The target is a LytR/AlgR family response regulator transcription factor from Zunongwangia profunda.

Target sequence: LKAVDKAIGKRKVQMSIPKSFYVQSDKRLIKINPNDINYVEACGNYVFIHLEAQKIFTYCSLRKLIEKLDCENFVQTHRSYIINIDKIKDIEDNSVLIGNKVISISRRFRKNVLNSIDVI

Starting minibinder sequence: SEMRRKVLYLLEKIKEEAKKPEGVDFFKVLQYMAEIFLELKEYSDDEELLEELKRLVEEFPKAYERKESEKRLRRLMRKIVKVIEKIINQ

Predicted structure:
């Protein structure tokens, strides 16, 4: 059991500050600000959390991570990918561009992705 | 190709870890293996080799998380390196 009381309870988080959380990467606990996440990429029981200048490799499922991210600015595009909507540069038929990465949108997730963006 | 160059670079990083006198950093190896698999699954058309690689890349993290012996982890590393080399030398 790895439930830890190290995190500050959500009810005590300052109203103007985005919620942060920690992930274990090897021997370090790394603080993650959700606003810094570009996308998440799964490989087996591990994920890569892609930030602007680095990526963090951690034991975690996409399901657990999307629950922690509170789904507000994040949408799953693929069984292996979660993206930050605020970081999308463009969307084509079956993919989104974030930074230099083209990320697939699978048929199962297409409606959820399209419903998450505001098209004028 | 860009994929092959990246896979070869990551493979060299794994081999460098295997030679360290202070011991292998198996977490780094695990990360490099995951990166390699993500590159190869898009490009290889040898289903049998890719399935073998998938089984090993799934087995290695489990062995690592269970804190299995260094001897066991090194054996898995060698198997994985061999399969990766077979895929990229096709």
């Amino acid at each position: 059991l790895k439930a830890v009381d190290k995190a500050i309870g959500k009810r005590k988080v300052q109203m103007s500050i985005p919620k942060s959380f920690y992930v274990q990467s090897d021997k370090r606990l790394i603080k993650i600000n959700p606003n810094d996440i570009n996308y998440v990429e799964a490989c087996g029981n591990y994920v890569f959390i892609h930030l602007e200048a680095q990526k963090i490799f951690t034991y975690c499922s996409l399901r657990k991570l999307i629950e922690k991210l509170d789904c507000e600015n994040f949408v799953q595009t693929h069984r292996s990918y979660i993206i930050n909507i605020d970081k999308i540069k463009d969307i084509e038929d079956n993919s989104v561009l974030i930074g230099n990465k083209v990320i697939s949108i699978s048929r199962r997730f297409r409606k959820n992705v399209l419903n998450s963006i505001d098209v004028i | 190709s860009e994929m092959r160059r990246k896979v070869l670079y990551l493979l060299e990083k794994i081999k460098e870890e295997a030679k360290k006198p202070e011991g292998v950093d198996f977490f780094k190896v695990l990360q490099y293996m995951a990166e390699i698999f993500l590159e190869l699954k898009e490009y290889s058309d040898d289903e049998e080799l890719l399935e073998e690689l998938k089984r090993l890349v799934e087995e290695f993290p489990k062995a690592y998380e269970r804190k299995e012996s260094e001897k066991r982890l090194r054996r898995l590393m060698r198997k994985i390196v061999k399969v990766i080399e077979k895929i990229i030398n096709q």

All structures and binding outcomes described here are computed, and none comes from a measurement.

## Design 1

Swapping binder glutamate 65 to tyrosine greatly impairs predicted binding. Both side chains rest against target Tyr59, but only glutamate hydrogen-bonds to target Tyr46, suggesting that this bond matters. The starting sequence remains the working design.

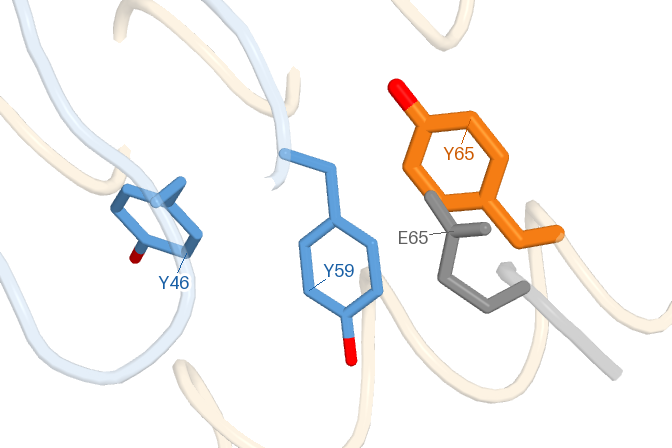
Glutamate 65 to tyrosine beside target Tyr46 and Tyr59, with the old side chain gray, the new one orange and target residues blue. Throughout, dashed lines are the polar contacts of just the one model drawn; the text counts only contacts that most of the models share.

## Design 2

With proline 61 changed to glycine, the binder is predicted to engage the target better. Proline's contact with target Tyr46 disappears, and binder Lys54 nears the like-charged target Arg79, so the contacts do not explain the gain. Removing proline may relieve strain or crowding in binder helix 3. The swap is carried forward.

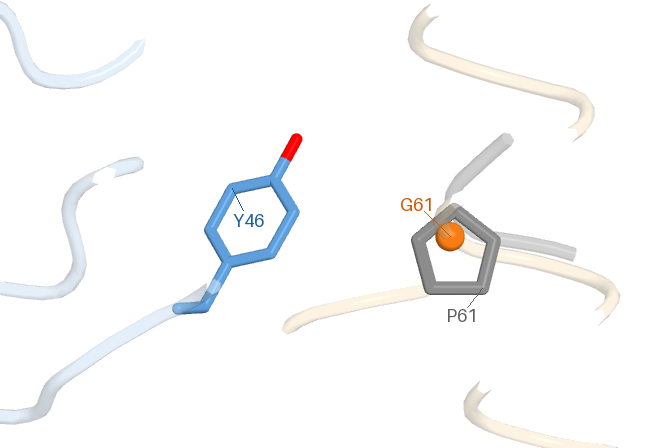
Proline 61 to glycine beside target Tyr46.

## Design 3

Owing to three swaps, lysine 6 to leucine, glutamate 35 to lysine and leucine 38 to phenylalanine, the modelled complex weakens sharply. Binder position 6 sheds a positive charge near target Lys55, while position 35 switches its salt bridge from target Lys55 to Glu41. Binder Phe38 leaves target Phe48 for Ser80 and Tyr81. Binder Ala34 also loses target Phe48, and binder Glu65 loses target Tyr46, suggesting a shifted fit. The swaps are discarded.

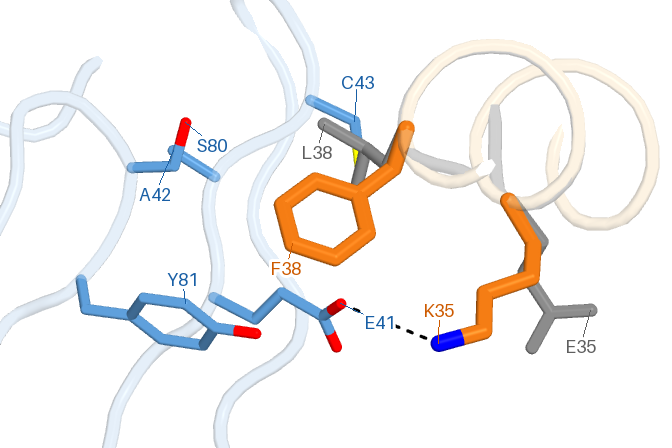
Leucine 38 to phenylalanine and glutamate 35 to lysine near target Glu41, Cys43, Ser80 and Tyr81, with the old binder overlaid on the new pose.

## Design 4

If we swap leucine 30 to tyrosine, we see looser predicted binding. This helix 2 position touches target Tyr46 and Phe57 either way, so the rigid ring may add bulk that fits poorly between them. Leucine stays.

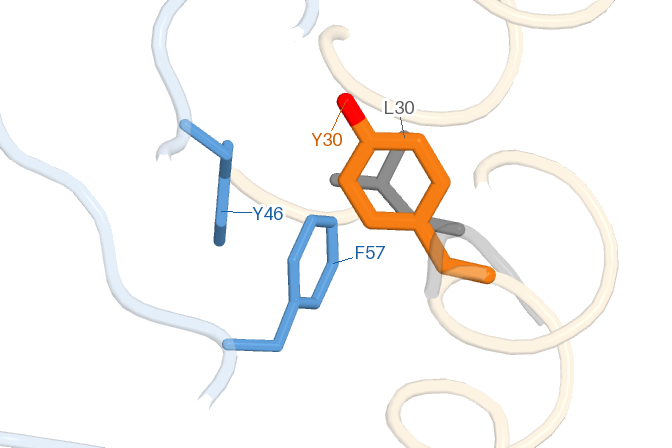
Leucine 30 to tyrosine beside target Tyr46 and Phe57.

## Design 5

Against the target, the leucine 30 to asparagine variant is predicted to perform on par with the working design. Asparagine still meets target Tyr46 and Phe57 and adds a hydrogen bond to the former, perhaps just offsetting the cost of burying a polar amide. It is not adopted.

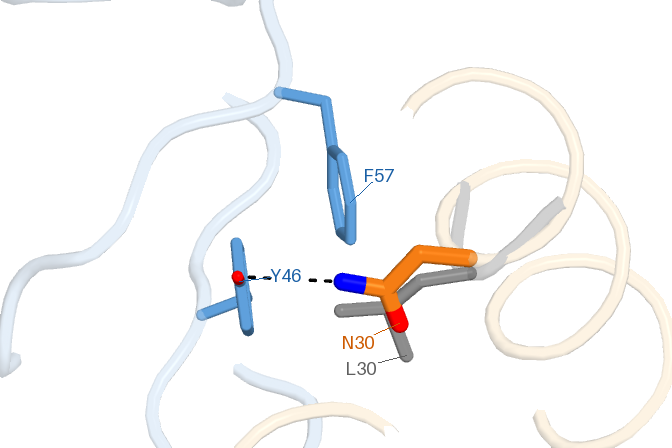
Leucine 30 to asparagine beside target Tyr46 and Phe57.

## Design 6

For alanine 34 to histidine, lysine 54 to tyrosine and lysine 62 to aspartate, the prediction is improved binding. On helix 2, binder His34 keeps alanine's contacts with target Cys43, Phe48 and Phe57 and also reaches Tyr46. On helix 3, binder Tyr54 grazes target Gly44 and removes a positive charge near target Arg79, while position 62 still only brushes target Asn45. Fuller packing and reduced repulsion could both contribute, but neither is isolated. All three swaps enter the working design.

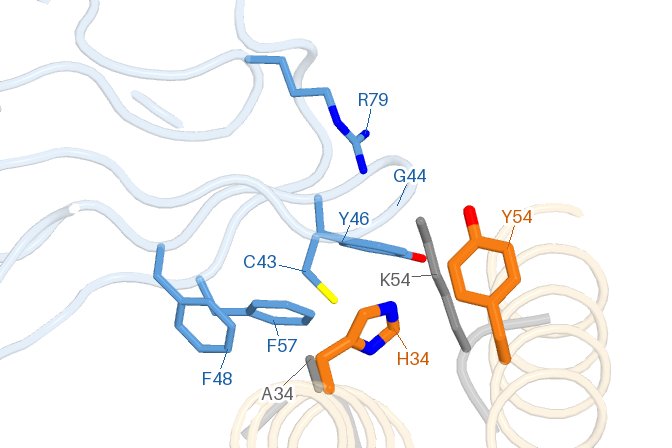
Alanine 34 to histidine and lysine 54 to tyrosine with target Cys43, Gly44, Tyr46, Phe48, Phe57 and Arg79.

## Design 7

With glycine 61 changed to tryptophan, predicted engagement is far worse. Tryptophan lies against target Tyr46 and Tyr59 and hydrogen-bonds to the former, but binder Glu65 loses those same interactions. The large ring appears to displace it, and a new hydrogen bond from binder Tyr64 to target Asp26 does not make up the difference. Glycine stays.

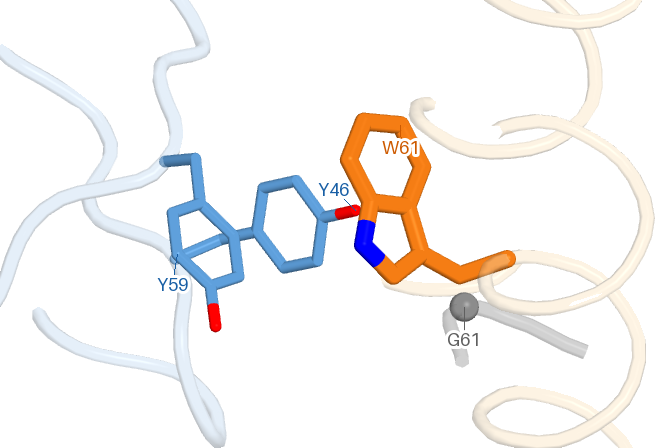
Glycine 61 to tryptophan beside target Tyr46 and Tyr59.

## Design 8

After the swap of glutamate 65 to arginine, the modelled complex holds about as well as before. Arginine packs less against target Tyr46 but keeps the hydrogen bond to it and the contact with target Tyr59. That bond seems to matter more than the sign of the charge. The working design keeps glutamate.

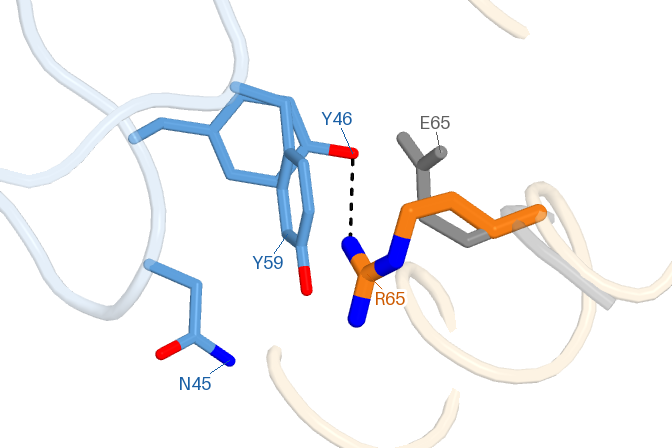
Glutamate 65 to arginine near target Asn45, Tyr46 and Tyr59.

## Design 9

If we swap leucine 30 to phenylalanine, predicted binding loosens. The ring retains leucine's contacts with target Tyr46 and Phe57, and binder Tyr64 gains target Asp26, but binder Glu65 separates from target Tyr46 and Tyr59. As with tyrosine, an aromatic side chain seems to fit poorly here, and the swap is dropped.

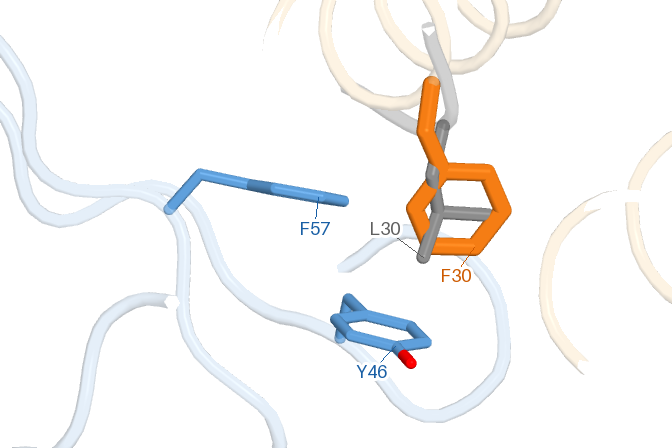
Leucine 30 to phenylalanine beside target Tyr46 and Phe57.

## Design 10

The variant combining leucine 30 to asparagine, glutamine 31 to tyrosine and glycine 61 to leucine is predicted to perform far worse than the working design. Binder Leu61 presses on target Tyr46, while binder positions 30 and 65 stop packing there. Binder Tyr31 retains target Phe48 and Phe57, but binder Glu35 loses the former. Asparagine alone was tolerated earlier, so the added bulk at 31 or 61 is a likelier cause. None is kept.

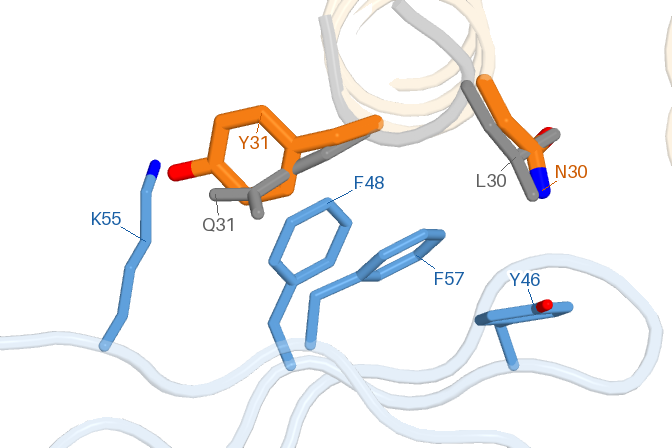
Glutamine 31 to tyrosine and leucine 30 to asparagine near target Tyr46, Phe48, Lys55 and Phe57.

## Design 11

For leucine 30 to methionine, computed binding is essentially unaltered. Flexible and hydrophobic, methionine appears to fit against target Tyr46 and Phe57 much as leucine does. Leucine is retained.

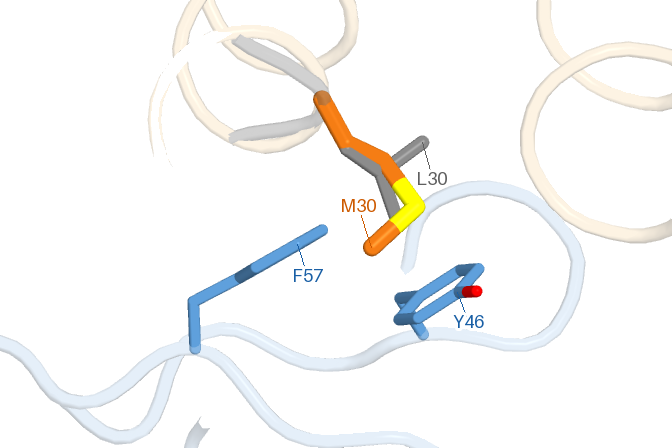
Leucine 30 to methionine beside target Tyr46 and Phe57.

## Design 12

With phenylalanine 27 to methionine, glutamate 35 to aspartate and leucine 38 to asparagine in place, predicted engagement is far worse. The binder cannot be placed reliably, so its new contacts are unknown. Previously, binder Phe27 met target Ser25, Asp26 and Phe57, binder Glu35 paired with target Lys55, and binder Leu38 covered target Glu41, Cys43 and Phe48. Changing them together may remove too much support along helix 2. The swaps are discarded.

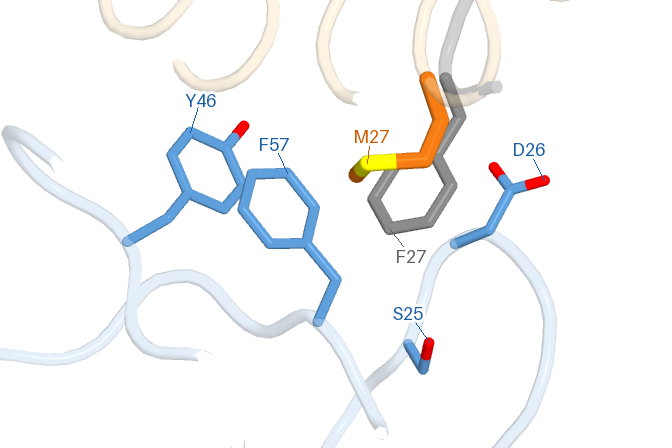
Phenylalanine 27 to methionine with target Ser25, Asp26, Tyr46 and Phe57.

## Design 13

Following the swap of glutamate 58 to asparagine, the complex keeps roughly its predicted strength. Glutamate has no lasting target contact and asparagine only skims target Gly44 and Asn45, suggesting that this helix 3 position is peripheral. The working design is unchanged.

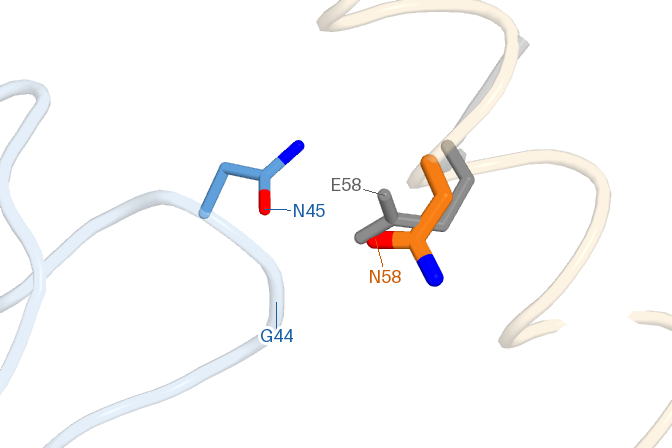
Glutamate 58 to asparagine near target Gly44 and Asn45.

## Design 14

If we swap phenylalanine 27 to tyrosine, histidine 34 to serine and glutamate 65 to arginine, predicted binding stays about level. Binder Tyr27 keeps the old ring's contacts and adds a hydrogen bond to the backbone of target Phe57. The smaller binder Ser34 loses target Tyr46, while binder Arg65 preserves glutamate's interactions. A gain and a loss may cancel, and none of the swaps is adopted.

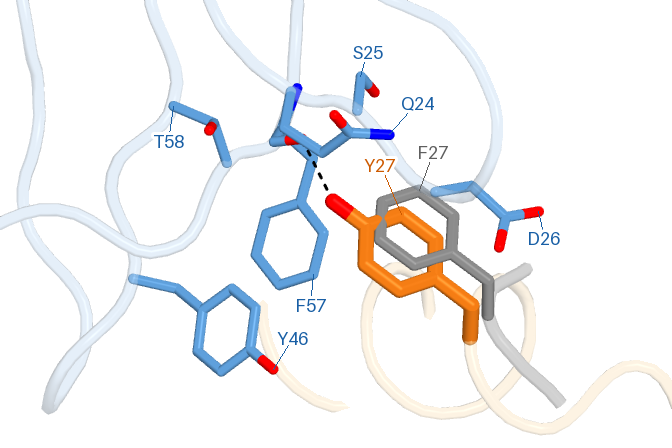
Phenylalanine 27 to tyrosine near target Ser25, Asp26 and Phe57.

## Design 15

The variant with aspartate 25 to asparagine, leucine 30 to isoleucine and glutamate 58 to aspartate is expected to bind about as well as the working design. In a binder loop, Asn25 replaces a like-charge approach to target Asp26 with a hydrogen bond. Binder Ile30 retains target Tyr46 and Phe57, binder Asp58 grazes target Gly44 and Asn45, and binder Asp62 gains a hydrogen bond to the latter. These polar additions may bring little because water competes for them. The swaps are set aside.

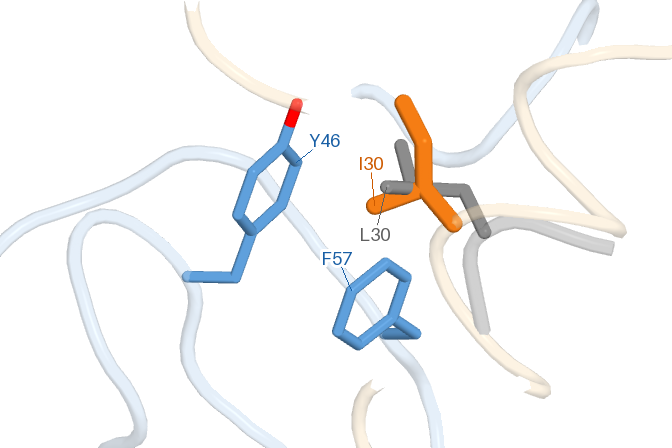
Leucine 30 to isoleucine beside target Tyr46 and Phe57.

## Design 16

For glutamate 35 to glutamine, leucine 38 to phenylalanine and glutamate 58 to proline, the prediction is impaired binding. Binder Gln35 still touches target Phe48 but loses the salt bridge to target Lys55. Binder Phe38 leaves target Phe48 and reaches Ala42, Ser80 and Tyr81. Binder Pro58 meets target Cys43 and Gly44 but may strain its helix. Gains elsewhere, including a salt bridge from binder Glu51 to target Arg79, apparently do not compensate, and nothing is carried forward.

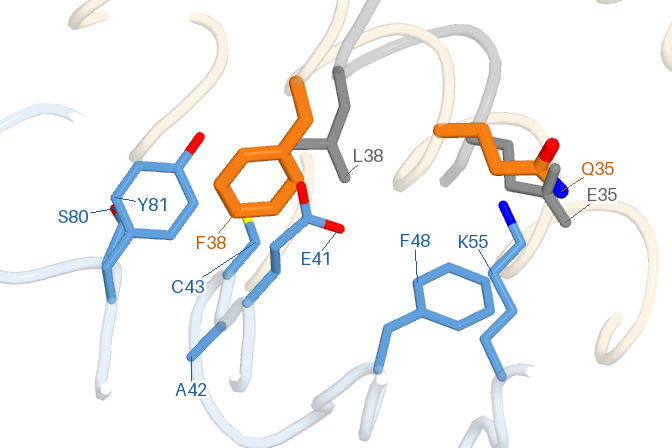
Leucine 38 to phenylalanine and glutamate 35 to glutamine near target Glu41, Cys43, Phe48, Lys55, Ser80 and Tyr81.

## Design 17

With histidine 34 to leucine, glutamate 35 to leucine and aspartate 62 to histidine in place, the binder is predicted to engage the target far less well. Binder Leu34 keeps histidine's partners, and binder His62 still only brushes target Asn45. Binder Leu35 retains target Phe48 but cannot pair with target Lys55. The missing salt bridge is a plausible cause, although its loss is never tested alone. The swaps are dropped.

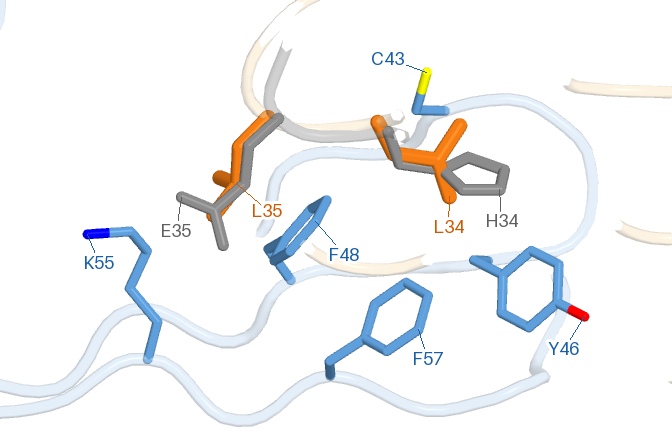
Histidine 34 to leucine and glutamate 35 to leucine near target Cys43, Tyr46, Phe48, Lys55 and Phe57.

## Final design and target preferences

Design 6 is the best predicted binder overall, carrying proline 61 to glycine, alanine 34 to histidine, lysine 54 to tyrosine and lysine 62 to aspartate.

Final sequence: SEMRRKVLYLLEKIKEEAKKPEGVDFFKVLQYMHEIFLELKEYSDDEELLEELYRLVEEFGDAYERKESEKRLRRLMRKIVKVIEKIINQ

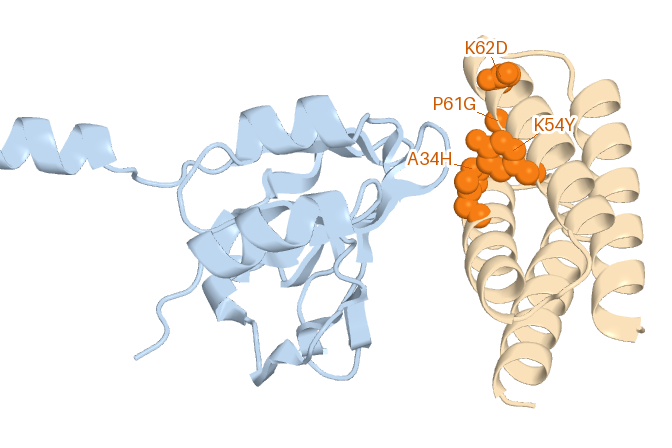
The final complex, with the target pale blue, the binder pale orange and side chains that differ from the start as orange spheres.

The predictions favor a binder whose helix 2 covers the target's strand residues Cys43, Tyr46, Phe48 and Phe57, using Phe27, Leu30, Gln31, His34, Phe37 and Leu38. Binder position 27 suits phenylalanine or tyrosine, and position 30 a medium-sized, nonaromatic side chain. Histidine at 34, glutamate at 35 for the salt bridge to target Lys55, and leucine at 38 are favored, though this evidence comes only from combined swaps. On helix 3, the predictions favor glycine at 61 and a long polar side chain at 65 that hydrogen-bonds to target Tyr46.

They disfavor aromatic rings at binder position 30, bulk at 61, tyrosine at 65 and, less certainly, phenylalanine at 38 or loss of glutamate at 35. Extra contacts tend not to improve predicted binding when they displace existing ones around target Tyr46 and Phe48.